Reshaping a nanobody against a penicillinase repressor

The surface this nanobody covered, on a penicillinase repressor from Halobacteria, was mostly helical. Tryptophans and leucines formed a greasy patch, accompanied by charged and polar side chains. The binder reached it with its long CDR3 loop, helped by the other two CDRs and some framework residues.

Target sequence: MTMRDQIWNAALEQLVAKGKFKAAEVMDELDLSERQRQTVRRTLRQLEEQGWLSRESKQSGIWRLGKKGRMLLNVSEDTIDESRE

Starting nanobody: QVQLQESGGGLVQTGGSLRLSCKASGRTAGISRMAWSRQAPGKQREFVASIDGGGDSTYYSGSVKGRFTVSRDNAKETVYLQMNDLKPEDSAVYYCAAFKWEDDDDDIILFAYWGRGTQVTVSS

In silico complex, binder last:
Amino acid sequence: MTMRDQIWNAALEQLVAKGKFKAAEVMDELDLSERQRQTVRRTLRQLEEQGWLSRESKQSGIWRLGKKGRMLLNVSEDTIDESRE
Amino acid sequence: QVQLQESGGGLVQTGGSLRLSCKASGRTAGISRMAWSRQAPGKQREFVASIDGGGDSTYYSGSVKGRFTVSRDNAKETVYLQMNDLKPEDSAVYYCAAFKWEDDDDDIILFAYWGRGTQVTVSS
């Protein structure tokens, strides 16, 4: 399993559970060092450019499911809250 | 490039069980996460379950948790959905999905592939 697979899996776990995540949460789950933070951020930005993830702005630290991801998984913050019960 | 074929759908009574299968073929190297979604007439497609490439990490929608189990046999390139205690509201076309990474120079690209679906009908 490549590092990008691990990053996507960790992000998806957070999105299904909480509807959002920060890069630090992905790094903590994967036990990654600060040295790897730029690699994590680059991967998240590439996923955003492809429509899998989204942010309110490029300066936001909060990542959410993008349009492409919603079309496939049909998940929203409201739906996620209902699913957590 | 990747083809997915669902099977195992059918007609079953309330409280019954079914097991769906989805076999991946074609250029399957690089498939990571696989998932199930469903769509009933007049409704939006909704997430049902997913499983990671290793088969260890699973997620379920709240409506199926405790009743459905997703599993994976990587040697057969097949994902399964065991559906127990079926209810009329589980009636839908069930779709399999596979996620695959491709490299393109310095970029990574995540693709999703969908199957044609298999009908599940739960009678009262």

All structures and changes in binding came from computation, not experiment. Residues are numbered sequentially along each chain, not by an antibody scheme. Each mutant was made by swapping binder residues in the best design so far, called the reference.

1. The first mutant changed aspartate 52 to isoleucine, glycine 54 to phenylalanine and tyrosine 59 to phenylalanine, all in CDR2. Asp52 had grazed target Asn9, Gly54 had no steady partner, and Tyr59 had touched target Val16 and hydrogen-bonded to Glu13. The swaps left predicted potency about equal, so the reference stayed. Ile52 and Phe54 reached target Met1, while Phe59 lost Val16 and the hydrogen bond. Gains and losses may have cancelled.

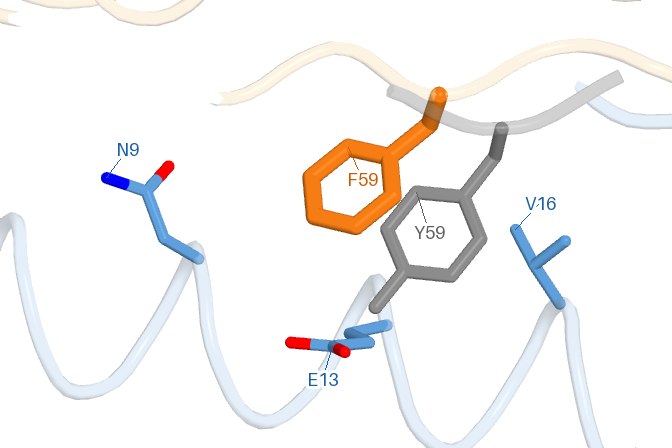
Tyrosine 59 to phenylalanine, with the old side chain gray, the new one orange, and target Asn9, Glu13 and Val16 blue. In every panel, a dashed line is a polar contact in that particular model; the discussion ignores those that don't recur across predictions.

2. In CDR3, aspartate 106 went to glycine and phenylalanine 111 to valine. Asp106 had made backbone hydrogen bonds with target Arg42 and Gln46, and Phe111 had brushed target Trp52. Afterward, the binder was predicted to bind tighter and became the reference. Neither new residue held a steady contact, and binder Trp101 lost its hydrogen bond to target Asp5, so the contacts did not explain the gain.

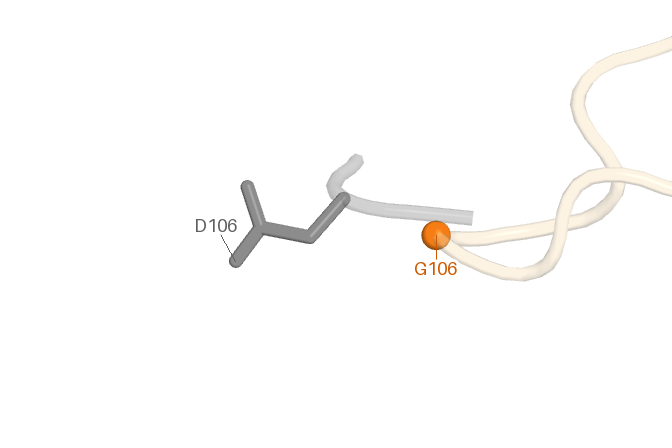
Aspartate 106 to glycine, with the old binder laid onto the new pose and no target residue near enough to draw.

3. Next came serine 32 to tyrosine in CDR1, with glycine 54 to methionine and glycine 55 to valine. Ser32 had rested against target Asp5, while neither glycine had a lasting contact. Against the reference, the prediction was far worse. The binder could not be placed reliably. Three larger side chains might have crowded the interface or strained CDR2.

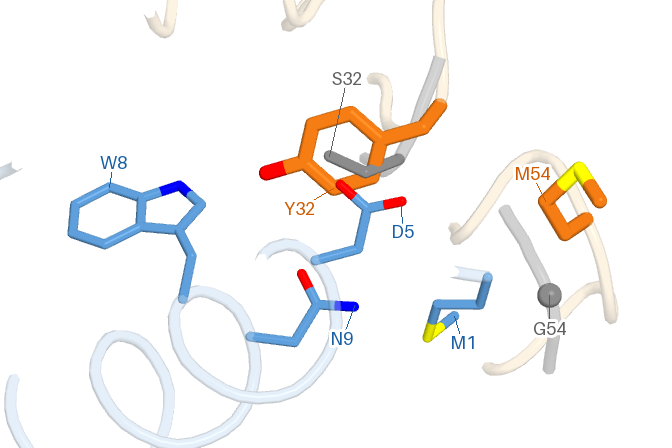
Serine 32 to tyrosine and glycine 54 to methionine, with target Met1, Asp5, Trp8 and Asn9.

4. This CDR3 mutant paired tryptophan 101 to phenylalanine with isoleucine 109 to leucine. Trp101 had lain against target Arg4, Asp5, Thr43 and Leu47, hydrogen-bonding to the Arg4 backbone, and Ile109 had met target Gln50. The variant was a worse predicted binder than the reference. Its pose was uncertain, but phenylalanine's smaller ring, which lacks a hydrogen-bond donor, was a plausible cause.

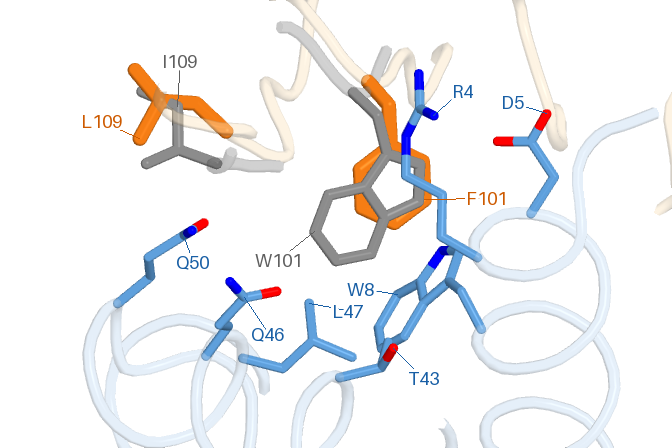
Tryptophan 101 to phenylalanine and isoleucine 109 to leucine, with target Arg4, Asp5, Leu47 and Gln50.

5. Aspartate 52 went to methionine, isoleucine 108 to aspartate and alanine 112 to tyrosine. Asp52 had skimmed target Met1 and Asn9; in CDR3, Ile108 had touched target Arg4 and Ala112 target Trp52. The swaps were expected to render the binder far less potent. No dependable pose emerged to show why, though placing an acid near Arg4 evidently did not rescue the combination.

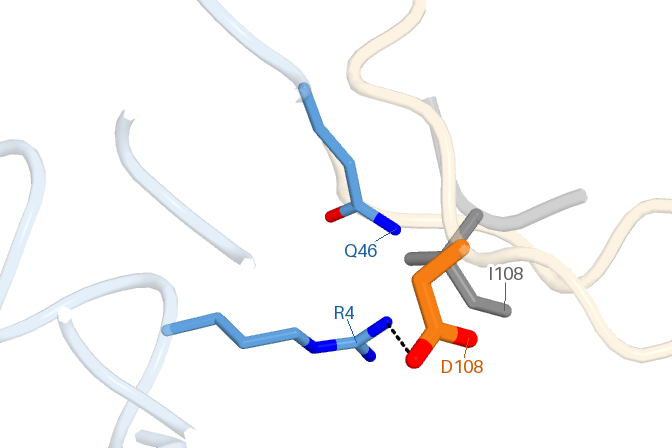
Isoleucine 108 to aspartate, with target Arg4 and Gln46.

6. Arginine 33 to lysine, in CDR1, accompanied phenylalanine 99 to tyrosine, in CDR3. Arg33 had hydrogen-bonded to target Asn9 and touched Leu12, while Phe99 had leaned on target Trp8 and Trp52. After these swaps, modelled binding was far looser. The geometry was unresolved, but burying a hydroxyl beside the tryptophans may have been costly.

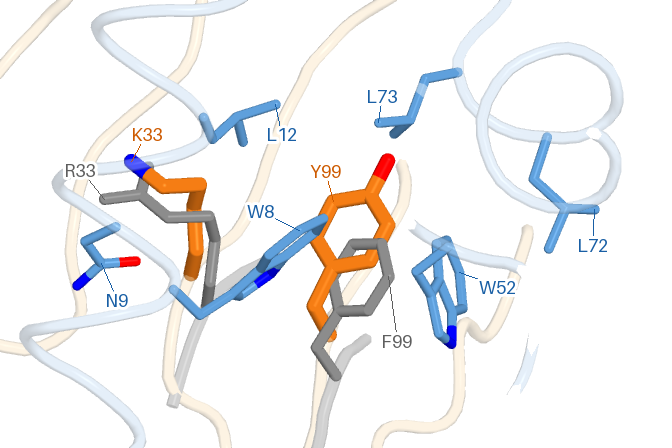
Phenylalanine 99 to tyrosine and arginine 33 to lysine, with target Trp8, Asn9, Leu12 and Trp52.

7. Within CDR3, aspartate 107 went to glycine, isoleucine 109 to leucine and alanine 112 to aspartate. Asp107 had lacked a steady partner, Ile109 had touched target Gln50, and Ala112 target Trp52. The computed comparison came out better, making this the reference. In a shifted pose, Asp112 formed a salt bridge with target Lys68 and touched Leu72. Leu109 kept the Gln50 contact, and Gly107 grazed target Gln46. The charge pair probably helped, although this mutant did not isolate it.

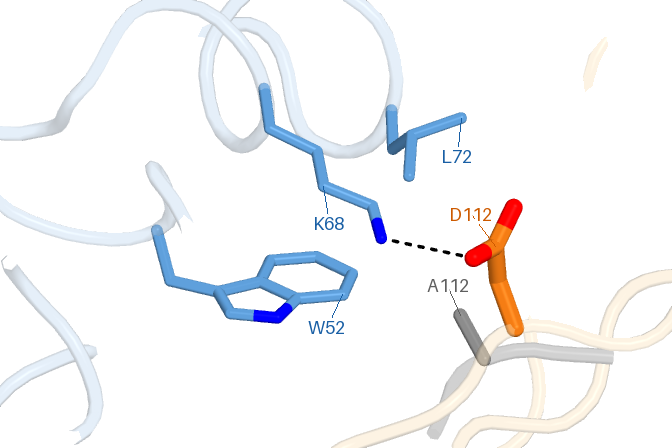
Alanine 112 to aspartate, with target Trp52, Lys68 and Leu72.

8. Serine 32 went to methionine, tryptophan 101 to phenylalanine and leucine 110 to tyrosine. Ser32 and Trp101 had both hydrogen-bonded to target Asp5, and CDR3's Leu110 had nestled among target Trp8, Leu47 and Trp52. This variant was predicted to be a far worse binder. Met32 and Phe101 still touched Asp5 without bonding to it, while Tyr110 added a hydrogen bond to Trp8. Leaving the acid without those donors, or crowding the leucine's site, could have been responsible.

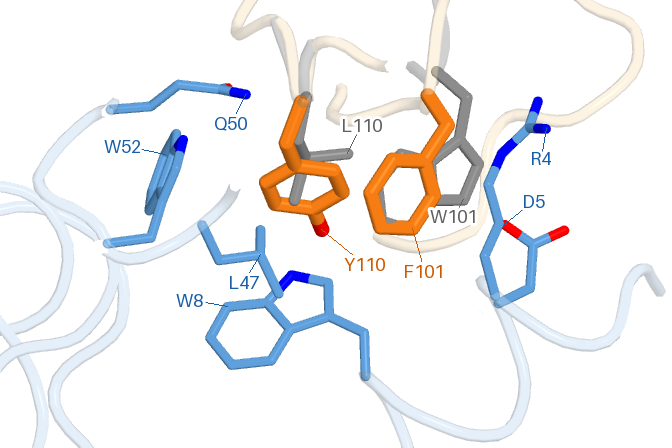
Leucine 110 to tyrosine and tryptophan 101 to phenylalanine, with target Asp5, Trp8, Leu47 and Trp52.

9. The swaps here were tyrosine 59 to arginine, tryptophan 101 to tyrosine and isoleucine 108 to asparagine. Tyr59 had contacted target Leu12, Glu13 and Val16; Trp101 target Arg4, Asp5, Trp8 and Leu47; and Ile108 target Arg4, Gln46 and Gln50. Together the swaps rendered the binder far less potent in the prediction. The pose moved, with Arg59 salt-bridging Glu13 and Asn108 hydrogen-bonding Arg4, but Tyr101 lost Trp8, Leu47 and the Asp5 bond. New polar links apparently could not replace the lost packing.

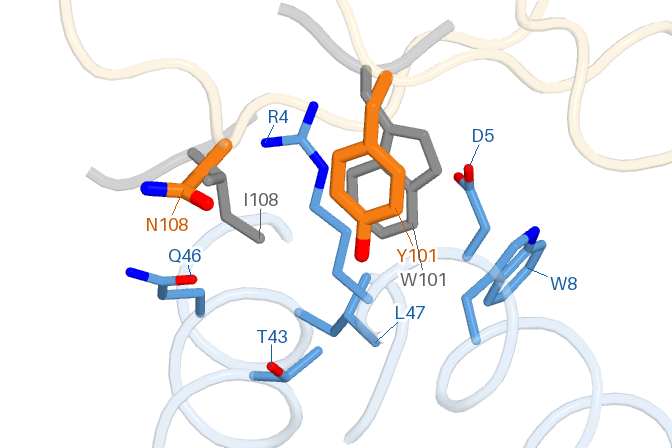
Tryptophan 101 to tyrosine and isoleucine 108 to asparagine, with target Arg4, Asp5, Trp8 and Gln46.

10. Aspartate 112 to valine was tried alone. Asp112 had paired with target Lys68 and touched Leu72. After the swap, the binder was expected to bind far more loosely. Val112 settled against target Trp52 and the salt bridge vanished, suggesting that the charge was worth more here than a small hydrophobic contact.

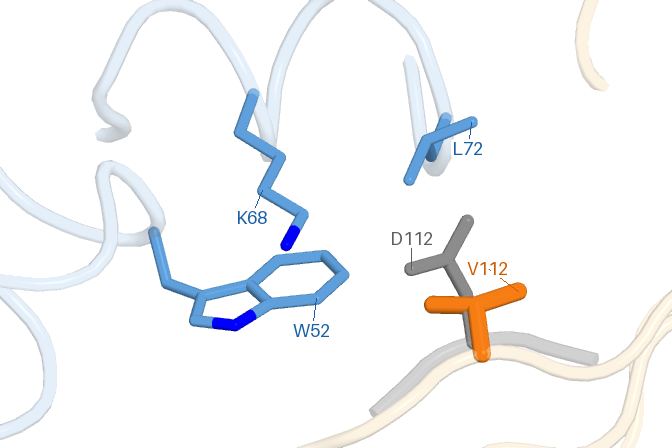
Aspartate 112 to valine, with target Trp52, Lys68 and Leu72.

11. Arginine 33 went to tyrosine, tyrosine 59 to histidine and tryptophan 101 to arginine. Arg33 had engaged target Asn9 and Leu12, Tyr59 target Leu12, Glu13 and Val16, and Trp101 target Arg4, Asp5, Trp8 and Leu47. The computed result was far worse than the reference. Without a trustworthy pose the cause stayed open, though a positive charge beside target Arg4 may have been repelled.

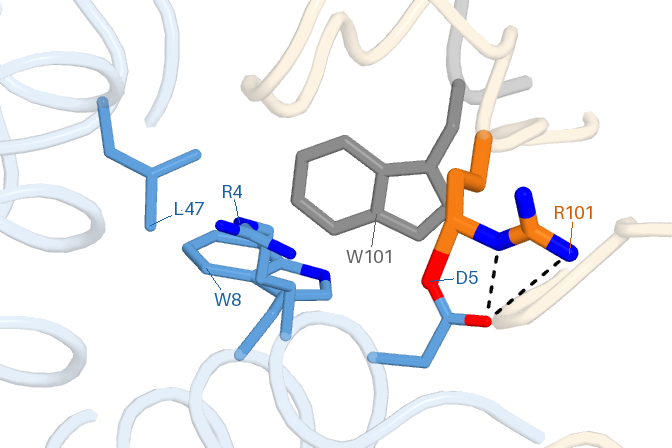
Tryptophan 101 to arginine, with target Arg4, Asp5, Trp8 and Leu47.

12. Arginine 33 to leucine was another lone swap. Arg33 had hydrogen-bonded to target Asn9 and lain against Leu12. The variant was a far better predicted binder and became the reference. Leu33 rested on Asn9, and the pose shifted. Framework Ser37 now hydrogen-bonded to the backbone of target Leu72, which framework Arg45 also touched, while a few other contacts fell away. A shorter, neutral side chain may have let the framework settle closer.

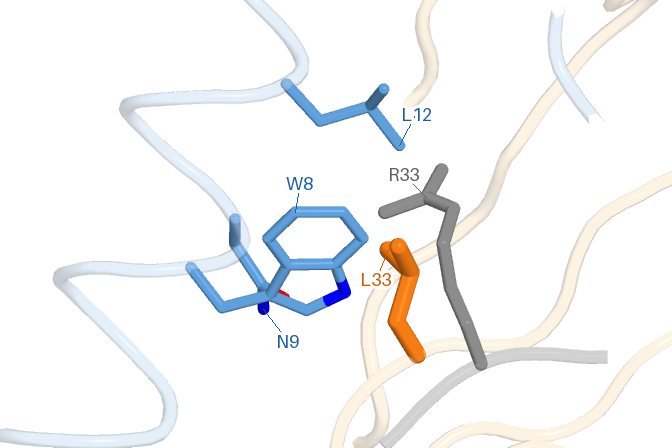
Arginine 33 to leucine, with target Trp8, Asn9 and Leu12.

13. Glycine 53 went to phenylalanine, leucine 109 to serine and aspartate 112 to tryptophan. CDR2's Gly53 had brushed target Met1, Leu109 had met target Gln50, and Asp112 target Trp52 and Lys68. The swaps were predicted to leave the binder far less potent. Phe53 still only brushed Met1, Ser109 scarcely reached Gln50, and Trp112 lay on target Trp52 and Leu72. The missing salt bridge was again a likely contributor.

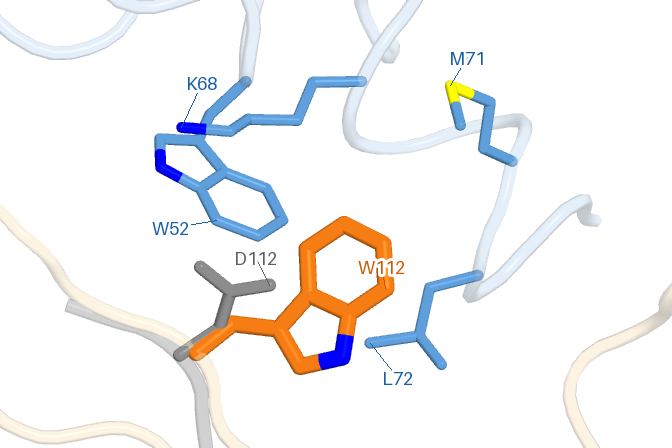
Aspartate 112 to tryptophan, with target Trp52, Lys68, Met71 and Leu72.

14. This mutant combined tyrosine 59 to tryptophan, isoleucine 108 to leucine and leucine 110 to tyrosine. Tyr59 had bonded to target Glu13, Ile108 had touched target Arg4, and Leu110 target Trp8, Leu47 and Trp52. Afterward, predicted binding was far looser. Trp59 spread onto target Leu12, Val16 and Val75, Leu108 kept Arg4, and Tyr110 hydrogen-bonded to Trp8. However, binder Ser37 and Arg45 lost target Leu72, so the larger rings may have unseated the framework.

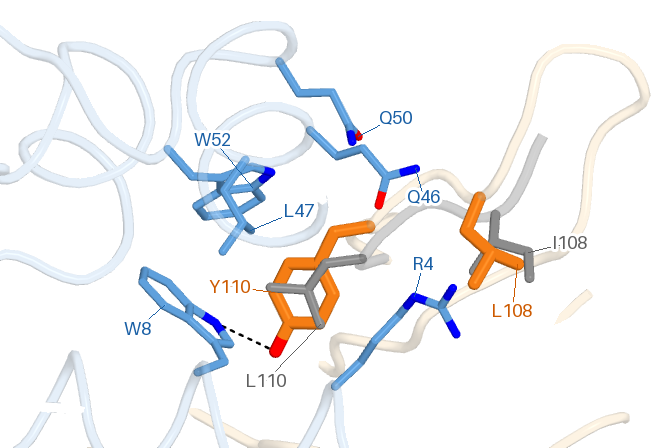
Leucine 110 to tyrosine and isoleucine 108 to leucine, with target Arg4, Trp8, Leu47 and Trp52.

15. Leucine 109 went to phenylalanine, leucine 110 to valine and aspartate 112 to asparagine. Leu109 had touched target Gln50, Leu110 had sat among target Trp8, Leu47 and Trp52, and Asp112 had paired with target Lys68. Set against the reference, the prediction was far worse. No reliable placement was found. Valine may have been too short for the greasy patch, and neutral asparagine could not form a salt bridge.

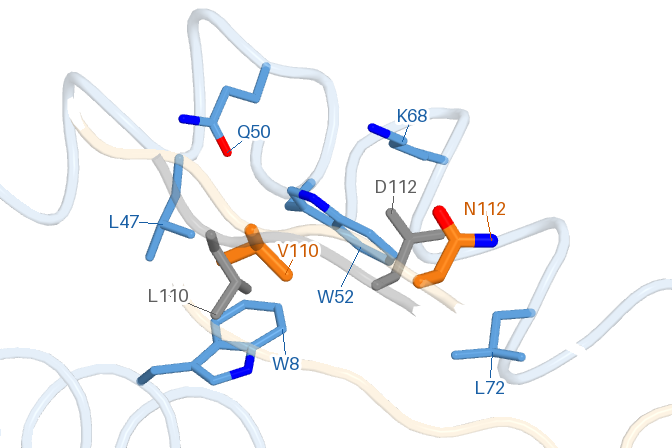
Leucine 110 to valine and aspartate 112 to asparagine, with target Trp8, Leu47, Trp52 and Lys68.

16. Phenylalanine 99 to valine came by itself. Phe99 had pressed against target Trp8, Trp52 and Leu73. The variant was modelled as a far worse binder. Val99 touched target Trp52 and Leu72 but missed Trp8 and Leu73, and the pose shifted, costing binder Ser32, Leu33 and Ser37 contacts despite gains at Trp101 and Leu110. The ring probably spanned a space that valine could not fill.

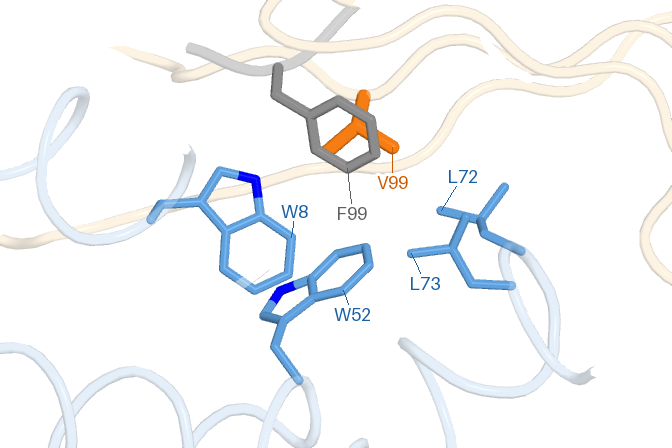
Phenylalanine 99 to valine, with target Trp8, Trp52, Leu72 and Leu73.

17. Glycine 53 went to threonine, tyrosine 59 to glutamine and isoleucine 108 to tryptophan. Gly53 had skimmed target Met1, Tyr59 had hydrogen-bonded to target Glu13, and Ile108 had touched target Arg4. The swaps raised predicted potency, and this became the reference. Thr53 had no steady partner, Gln59 touched Glu13 without the bond, and framework Trp114 gained target Leu73. Trp108 lay against Arg4, possibly a favorable pairing of aromatic ring and cation, but no swap could be credited alone.

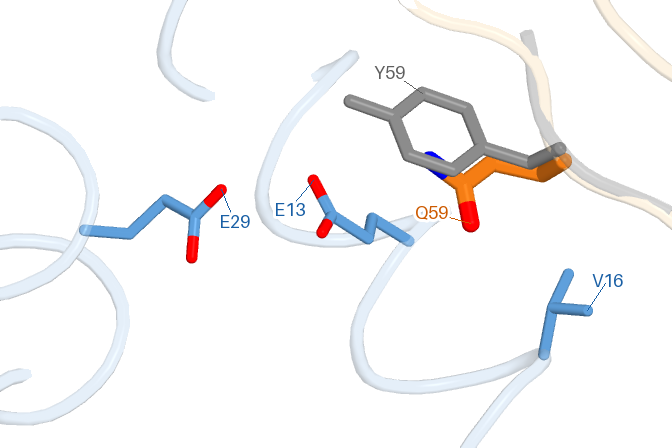
Tyrosine 59 to glutamine, with target Glu13, Val16 and Glu29.

18. Glycine 54 went to glutamine, phenylalanine 99 to tyrosine and tryptophan 108 to serine. Gly54 had grazed target Met1, Phe99 had met target Trp8, Trp52 and Leu73, and Trp108 target Arg4. After these swaps, computed binding was far looser. Gln54 still only grazed Met1, Ser108 hydrogen-bonded to Arg4, and binder Asp103 salt-bridged it. Tyr99 lost Leu73, and the framework lost its backbone bonds to target Asn74. Polar gains again seemed a poor trade for packing.

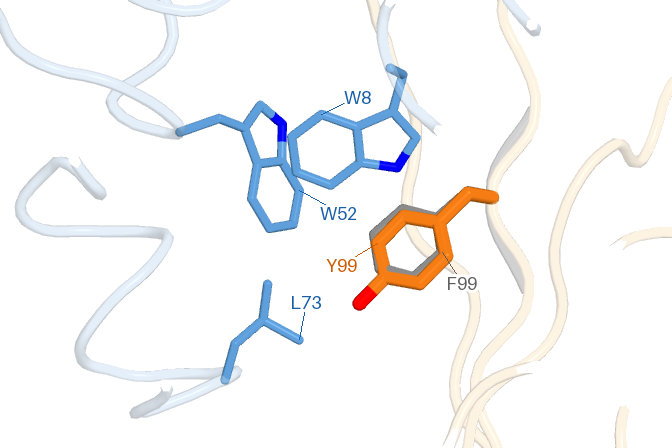
Phenylalanine 99 to tyrosine, with target Trp8, Trp52 and Leu73.

The best design was mutant 17, which also carried the swaps from mutants 2, 7 and 12. It was predicted to bind far better than the start, with a confidently modelled interface.

Final nanobody: QVQLQESGGGLVQTGGSLRLSCKASGRTAGISLMAWSRQAPGKQREFVASIDTGGDSTQYSGSVKGRFTVSRDNAKETVYLQMNDLKPEDSAVYYCAAFKWEDDDGGWLLVDYWGRGTQVTVSS

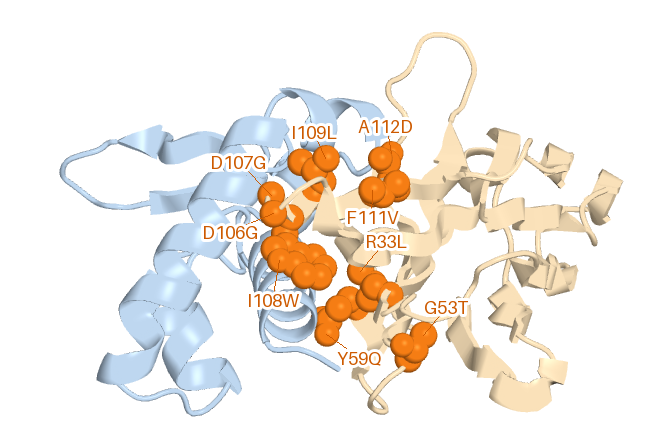
The final complex, with the target pale blue, the binder pale orange and side chains that differ from the start as orange spheres.

The predictions favored a hydrophobic CDR3 core: Phe99 and Leu110 against target Trp8 and Trp52, and Trp101 offering a broad ring and a hydrogen-bond donor near target Arg4 and Asp5. They also favored aspartate at binder position 112, facing target Lys68, and leucine over arginine at 33, with the framework lying along target Leu72 to Asn74. Single swaps supported the choices at 33, 99 and 112. The evidence for Trp101 and Leu110 came from combinations, as did that for the binder's small Ser32, glycines at 106 and 107, and Trp108. Binder position 59 could do without its hydrogen bond.

The predictions argued against shrinking Phe99 or adding a hydroxyl to it, replacing Trp101, resizing Leu110 and removing the charge from Asp112. Extra hydrogen bonds or salt bridges elsewhere did not rescue mutants that disturbed this core.